Mutating a nanobody against a polyketide cyclase

The target is a polyketide cyclase. Its site spans loops, strands and helices, with aromatic and aliphatic side chains among charged and polar ones.

Target sequence: MSRYGKRKTYEIRRNRWRIFMLNEINWPHDYLPGFTDNFASNEVIVRGINAEETFANLIDTSIWPTYYSNVADVEFDNTEGTKLAPDTRFRFKTFGFPIEAEITEFEAPHDGQPGRLAWHGWAEGDAEHRLDVIHAWLIEDLSEGRVRILTQESQKGKPAAELHEDPKDPMNIGHQEWVRGLAATVLAAHQA

Starting nanobody: QVQLQESGGGVVGPGGSLRLACAFSGRGARNMLMAWFRQTPGEERDFVAAIDWFGTITSYGDFVEGRFTITRDNAKNTVNLQMNFLKPEDTADYYCAASFNYNIEKAADYWGQGTQVTVSS

Numbering is sequential along each chain, and residues belong to the binder unless marked as the target's. Initially, CDR1 lies against target Glu128 and Glu162, CDR2 against target Gly96 to Pro98, and CDR3 reaches from target Asn70 to Pro170. Every structure and every effect on binding here comes from computation, not experiment. Each round mutates the baseline, the best design so far.

1. Problem: Do L33V and F54L leave predicted binding unchanged? Solution: No, predicted binding goes down, and the baseline stays. Leu33 in CDR1 rests on target Gly96, which valine only grazes. Phe54 in CDR2 lies against target Pro98, whereas leucine finds no lasting partner. The smaller side chains probably fall short of the surface.

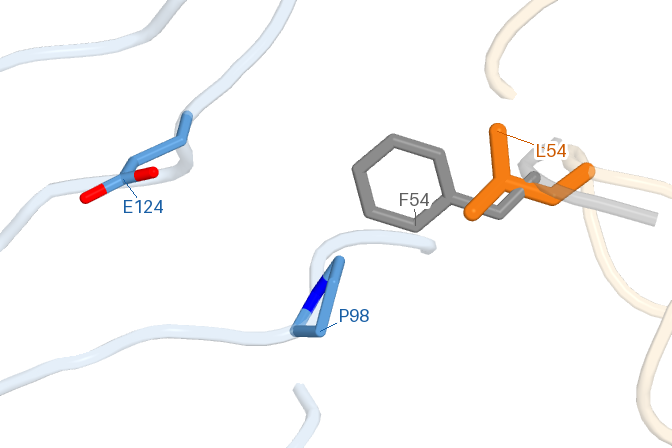
F54L beside target Pro98 and Glu124, with the old side chain gray, the new one orange and target residues blue. These views use one predicted model apiece and draw its polar contacts as dashes; only those that persist from model to model count as bonds in the text.

2. Problem: Is the F54Y, Y102I variant predicted to bind less well than the baseline? Solution: No, it is predicted to bind far better and becomes the baseline. Tyr54 keeps target Pro98 and adds a hydrogen bond to the backbone of target Glu124. In CDR3, Ile102 retains the backbone hydrogen bond to target Asn70 and contact with target Ala72 and Lys93, while trading target Thr94 and Gly96 for packing against Asn70 and Val71. The added hydroxyl, the branched side chain's fit, or both could be responsible.

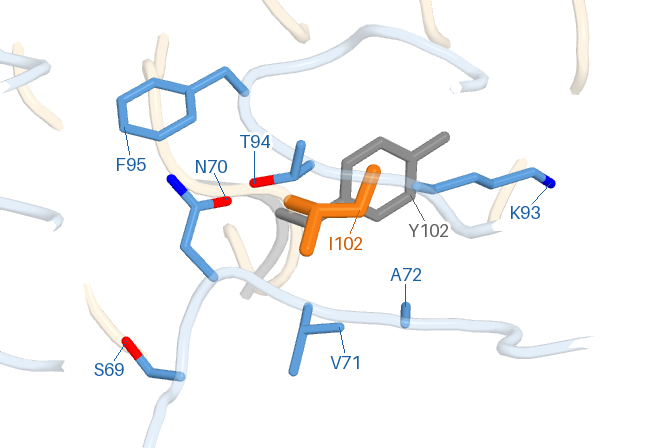
Y102I among target Asn70, Val71, Ala72 and Lys93.

3. Problem: Is it true that G28N would leave modelled binding unaffected? Solution: No, modelled binding would drop sharply, so glycine stays. Gly28 in CDR1 hardly meets target Glu162, while asparagine hydrogen-bonds to target Glu162 and Asp166. However, Arg30 and Asn31 lose contacts with target Glu128, and Asp109 with target Lys168. A side chain here may displace the loop.

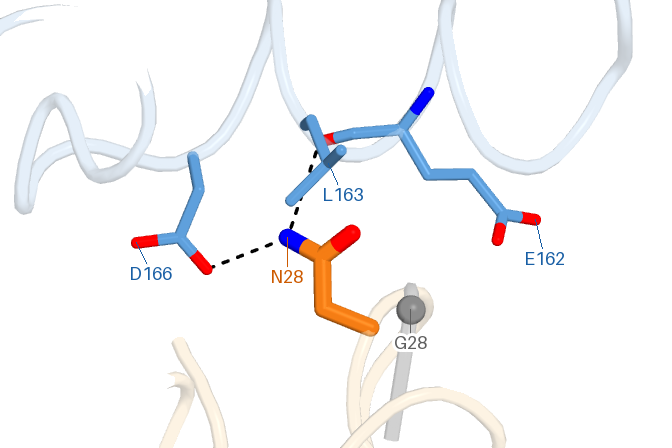
G28N near target Glu162, Leu163 and Asp166.

4. Problem: Is F100W expected to make the binder stickier? Solution: Yes, it is predicted to be stickier and is carried forward. Phe100 in CDR3 sits among target Phe95, Leu163, Asp166 and Pro170. Tryptophan also reaches target Phe97 and Glu162 and hydrogen-bonds to target Asp166. Its larger ring and NH donor seem suited to a hydrophobic patch with an acidic edge.

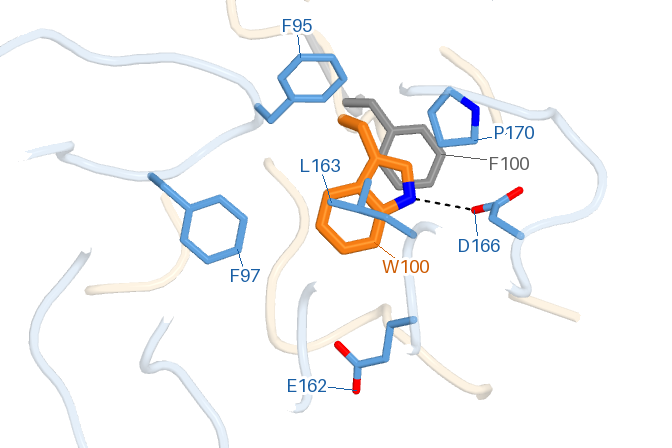
F100W among target Phe95, Phe97, Leu163, Asp166 and Pro170.

5. Problem: Do L33R and Y110D leave computed binding unchanged? Solution: No, computed binding falls steeply, and both are discarded. Arg33 loses leucine's contact with target Gly96. In CDR3, Asp110 forms a salt bridge to target Lys168, replacing tyrosine's packing there and its hydrogen bond to target Asp166. The charge pair apparently cannot repay the combined losses.

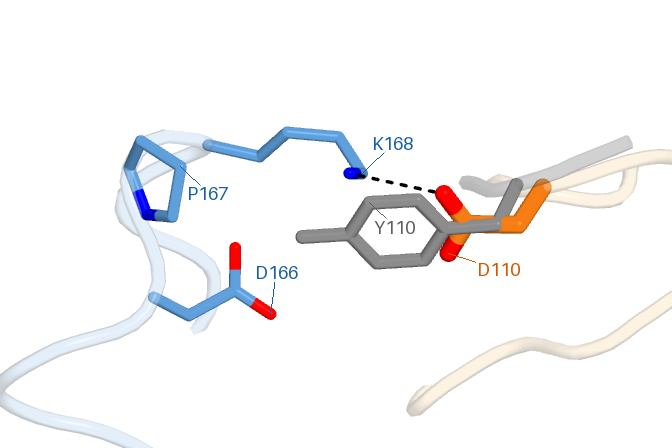
Y110D beside target Asp166, Pro167 and Lys168.

6. Problem: Is the N31Y variant predicted to bind less well than the baseline? Solution: No, it is predicted to bind about as well, and the baseline stands. Tyr31 in CDR1 keeps the hydrogen bond to the backbone of target Glu128, but loses asparagine's bonds to target His129 and Glu162 and its contact with target Phe97. It instead leans on target Glu162, which gains a bond from the Gly28 backbone. These changes seem to cancel.

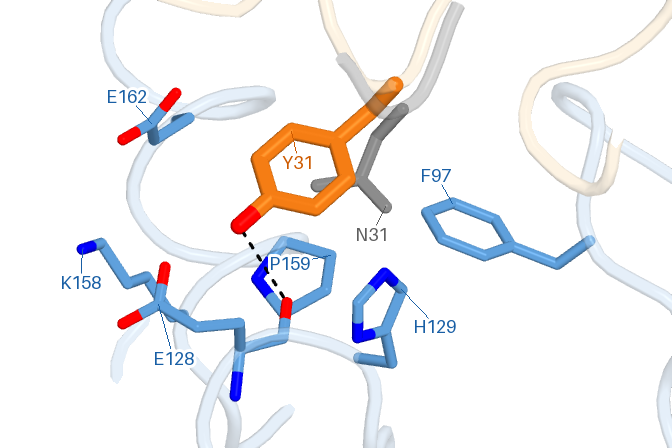
N31Y near target Glu128, His129, Pro159 and Glu162.

7. Problem: Is it true that G28N with M32T would leave predicted binding unaffected? Solution: No, predicted binding would drop greatly, so neither is kept. Asn28 presses against target Glu162, and Thr32 loses methionine's faint contact with target Asp166. Nearby, Asn31 lets go of target Phe97 and His129. As in round 3, replacing glycine may disturb CDR1, though threonine's share is unknown.

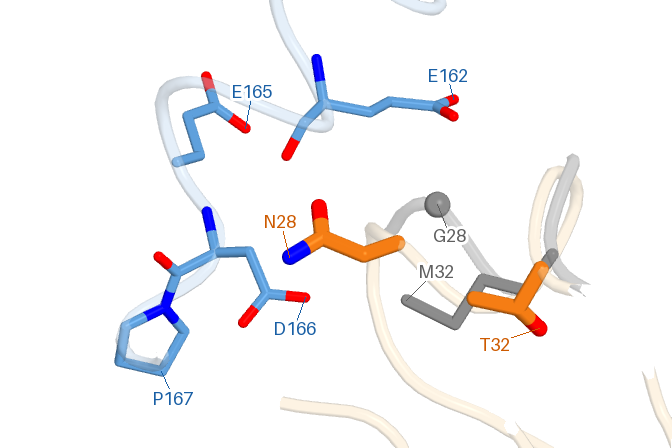
G28N and M32T beside target Glu162, Glu165 and Asp166.

8. Problem: Are N31D and N101Y expected to make the binder stickier? Solution: No, it is predicted to be far less sticky, and both are dropped. In the baseline, Asn31 hydrogen-bonds to target Glu128, His129 and Glu162, and Asn101 in CDR3 to target Ser69. The variant cannot be placed reliably, so charge repulsion at 31 and crowding at 101 are only conjectures.

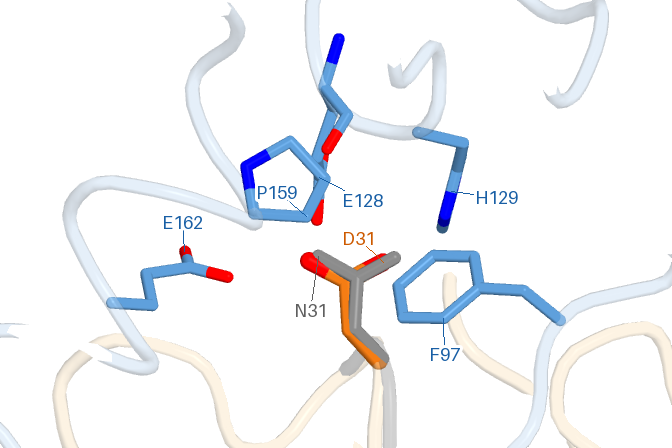
N31D laid onto the earlier design's pose, near target Glu128, His129 and Glu162.

9. Problem: Do N101D and I102G leave modelled binding unchanged? Solution: No, modelled binding goes far down, and the baseline holds. Asn101 and Ile102 together cover target Ser69 to Ala72. The variant's position is uncertain, but glycine removes a hydrophobic side chain and aspartate a hydrogen-bond donor, and either might loosen this grip.

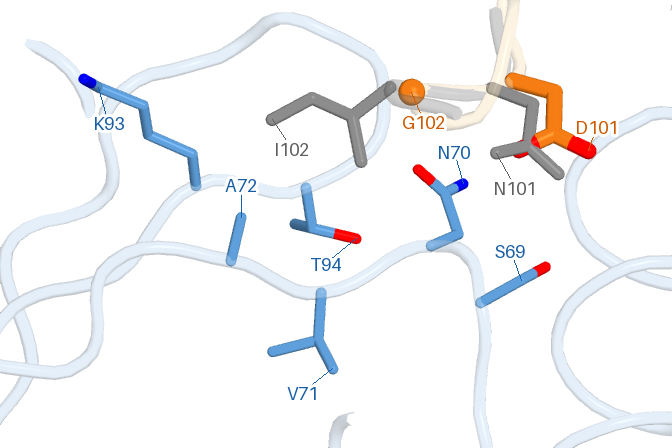
N101D and I102G beside target Ser69 to Ala72 and Lys93.

10. Problem: Is the N31L, Y110I variant predicted to bind less well than the baseline? Solution: Yes, it is predicted to bind less well and is set aside. Leu31 touches target Pro159, Glu162 and Leu163 but makes none of asparagine's hydrogen bonds. Ile110 loses tyrosine's hold on target Asp166 and Lys168. Purely aliphatic side chains may serve these partly polar surroundings poorly.

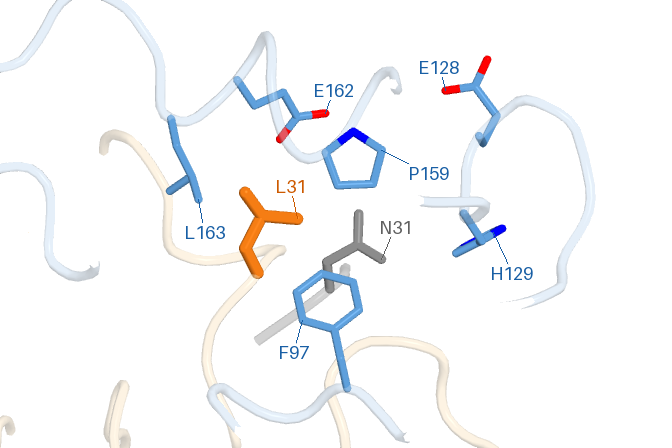
N31L near target Pro159, Glu162 and Leu163.

11. Problem: Is it true that I57R with N101G would leave computed binding unaffected? Solution: No, computed binding would drop, so the baseline remains. Ile57 in CDR2 has no stable partner, while arginine pairs with target Asp73 but approaches the likewise positive target Lys93. Gly101 forfeits the hydrogen bond to target Ser69, and Trp100 loses its backbone bond to target Asn70. Repulsion or a looser CDR3 may outweigh the salt bridge.

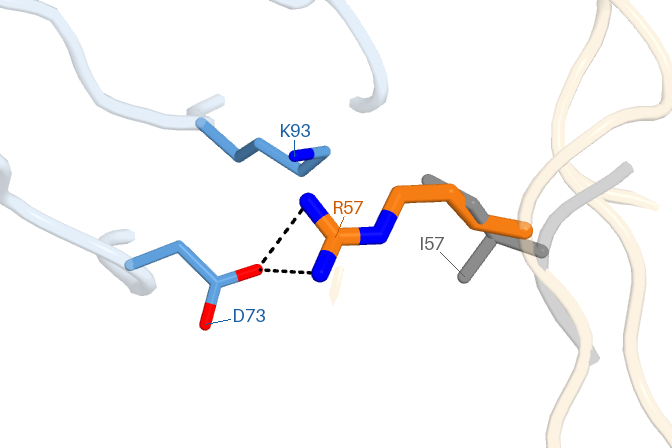
I57R beside target Asp73 and Lys93.

12. Problem: Are W100G and I102R expected to make the binder stickier? Solution: No, it is predicted to be much less sticky, and neither is retained. Gly100 keeps none of tryptophan's contacts, and Arg102 merely brushes target Asn70 and Phe95. The binder sits differently, plausibly because two hydrophobic anchors are gone.

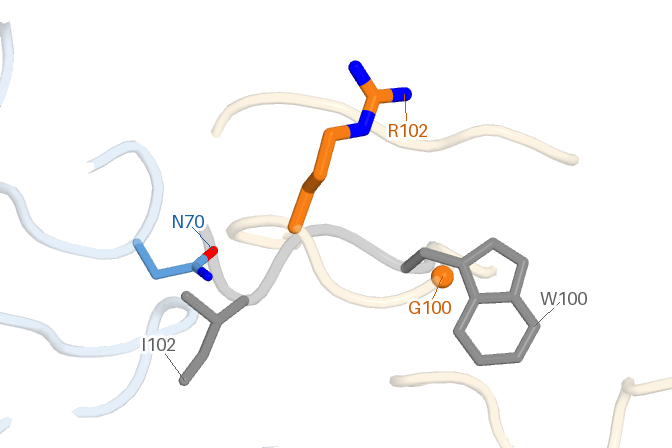
W100G and I102R near target Asn70, with the old binder laid onto the new pose.

13. Problem: Do W100M and N103H leave predicted binding unchanged? Solution: No, predicted binding falls heavily, and both are discarded. Methionine lacks the ring and NH that Trp100 presents to target Phe95 and Asp166, while histidine replaces a CDR3 asparagine resting on target Ser69. Without a dependable structure, the cause stays open.

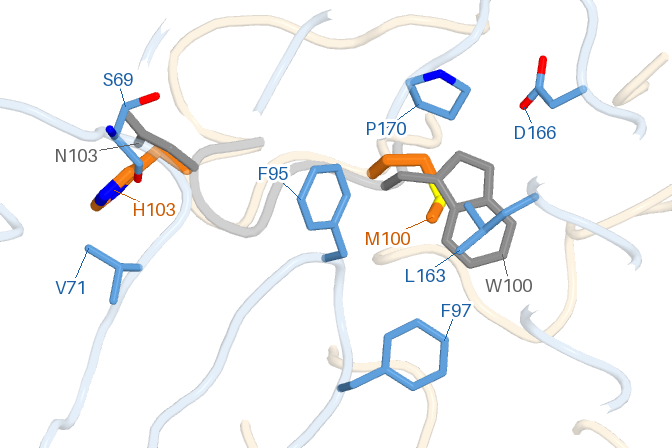
W100M and N103H with target Ser69, Phe95, Leu163 and Asp166.

14. Problem: Is the A107Y variant predicted to bind less well than the baseline? Solution: No, it is predicted to bind about equally well, and alanine stays. Ala107 in CDR3 makes no lasting contact, whereas tyrosine reaches target Ser69. Touching this small polar residue apparently adds little.

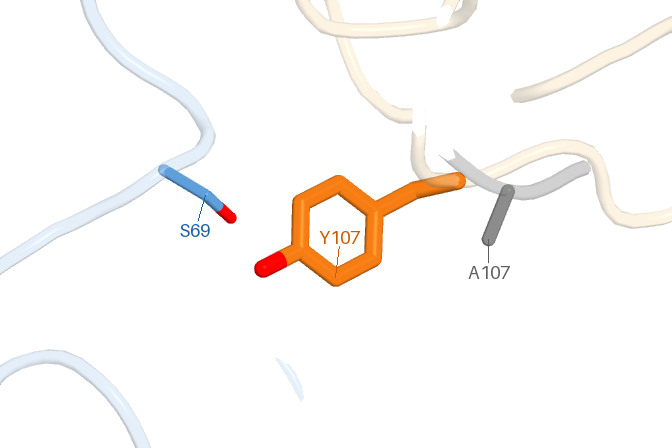
A107Y beside target Ser69.

15. Problem: Is it true that L33H with N101S would leave modelled binding unaffected? Solution: No, modelled binding would drop sharply, so neither is kept. His33 stays on target Gly96 and even hydrogen-bonds to its backbone. But Ser101 loses the bond to target Ser69, Trp100 its backbone bond to target Asn70, and Ile102 its contact with target Lys93. Together with round 11, this suggests that Asn101 helps position its neighbors.

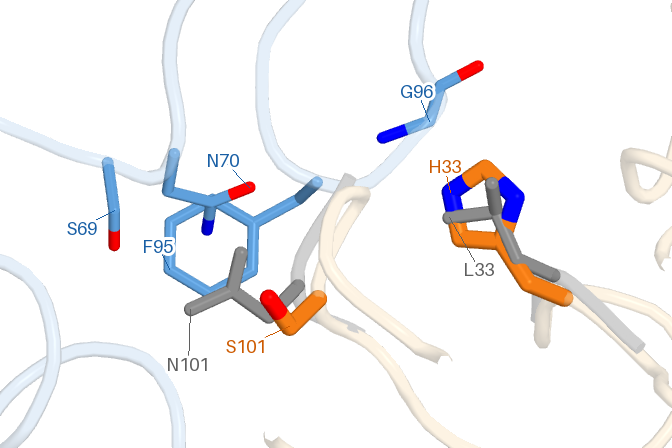
L33H and N101S near target Ser69, Asn70 and Gly96.

16. Problem: Are W53R and W100L expected to make the binder stickier? Solution: No, it is predicted to be far less sticky, and both tryptophans stay. Trp53 in CDR2 hydrogen-bonds to the backbone of target Gly96 and lies against target His129, while Trp100 covers the hydrophobic patch. No trustworthy arrangement emerges for the variant, though losing both broad rings is a plausible cost.

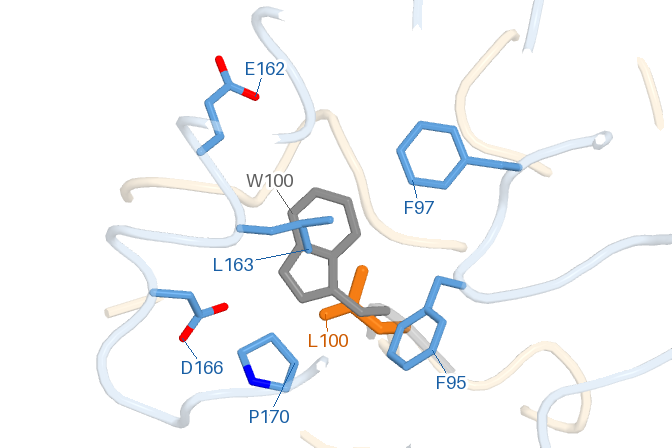
W100L among target Phe95, Phe97, Leu163 and Pro170.

17. Problem: Do N31Y and G55D leave computed binding unchanged? Solution: No, computed binding goes up, giving a new baseline. Tyr31 exchanges asparagine's bonds to target His129 and Glu162 for packing, while keeping target Phe97, Pro159 and Glu128. Target Glu162 gains a salt bridge from Arg30 and a hydrogen bond from the Gly28 backbone. Since N31Y alone is neutral, G55D in CDR2 appears to help in its company, but Asp55 has no steady partner, so the contacts do not explain how.

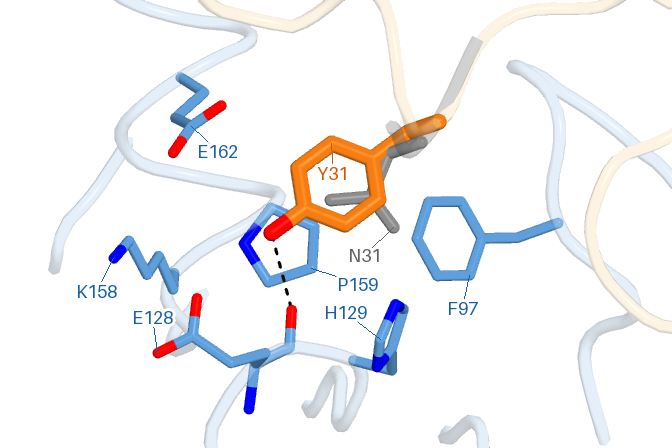
N31Y among target Phe97, Glu128, His129, Pro159 and Glu162.

18. Problem: Is the Y31D, N101G variant predicted to bind less well than the baseline? Solution: Yes, it is predicted to bind far less well and is dropped. Its placement is too uncertain to assign contacts. Aspartate would replace a ring with a negative charge near target Glu128 and Glu162, and glycine would remove the bond to target Ser69, so both may contribute.

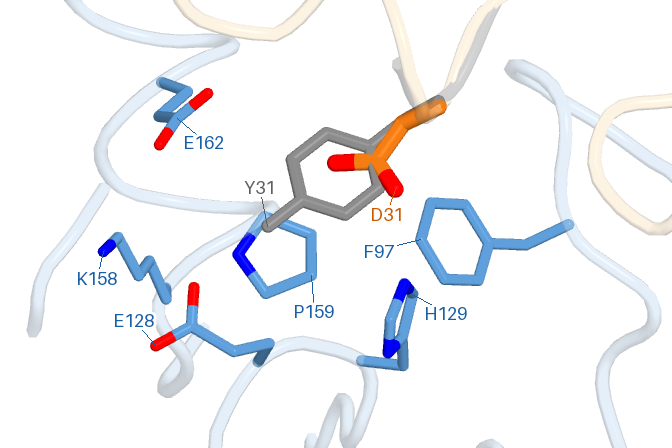
Y31D laid onto the earlier design's pose, near target Glu128, His129 and Glu162.

The best design comes from round 17. It carries N31Y, F54Y, G55D, F100W and Y102I, has a confidently modelled interface, and is predicted to bind far better than the start.

Final nanobody: QVQLQESGGGVVGPGGSLRLACAFSGRGARYMLMAWFRQTPGEERDFVAAIDWYDTITSYGDFVEGRFTITRDNAKNTVNLQMNFLKPEDTADYYCAASWNINIEKAADYWGQGTQVTVSS

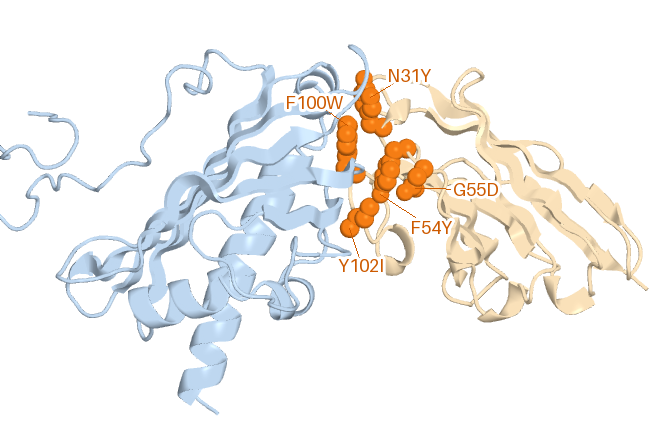
The final complex, with the target pale blue, the binder pale orange and side chains that differ from the start as orange spheres.

The predictions favor an interface built around CDR3. The clearest preference is tryptophan at 100, covering target Phe95, Leu163 and Pro170 while hydrogen-bonding to target Asp166. Paired mutations also point to asparagine at 101 for target Ser69, a branched hydrophobic residue at 102 for target Val71 and Ala72, and tyrosine at 110 for target Asp166 and Lys168. In the other loops, the favored design keeps Gly28 and Leu33, sets Arg27 and Arg30 against target glutamates, places aromatic rings at 53 and 54 around target Phe97, and combines Tyr31 with Asp55.

The predictions disfavor asparagine at 28 and combinations that shrink residue 100, replace Asn101 or put aspartate at 31. They also give little reward for a new salt bridge or hydrogen bond that comes at the cost of established contacts.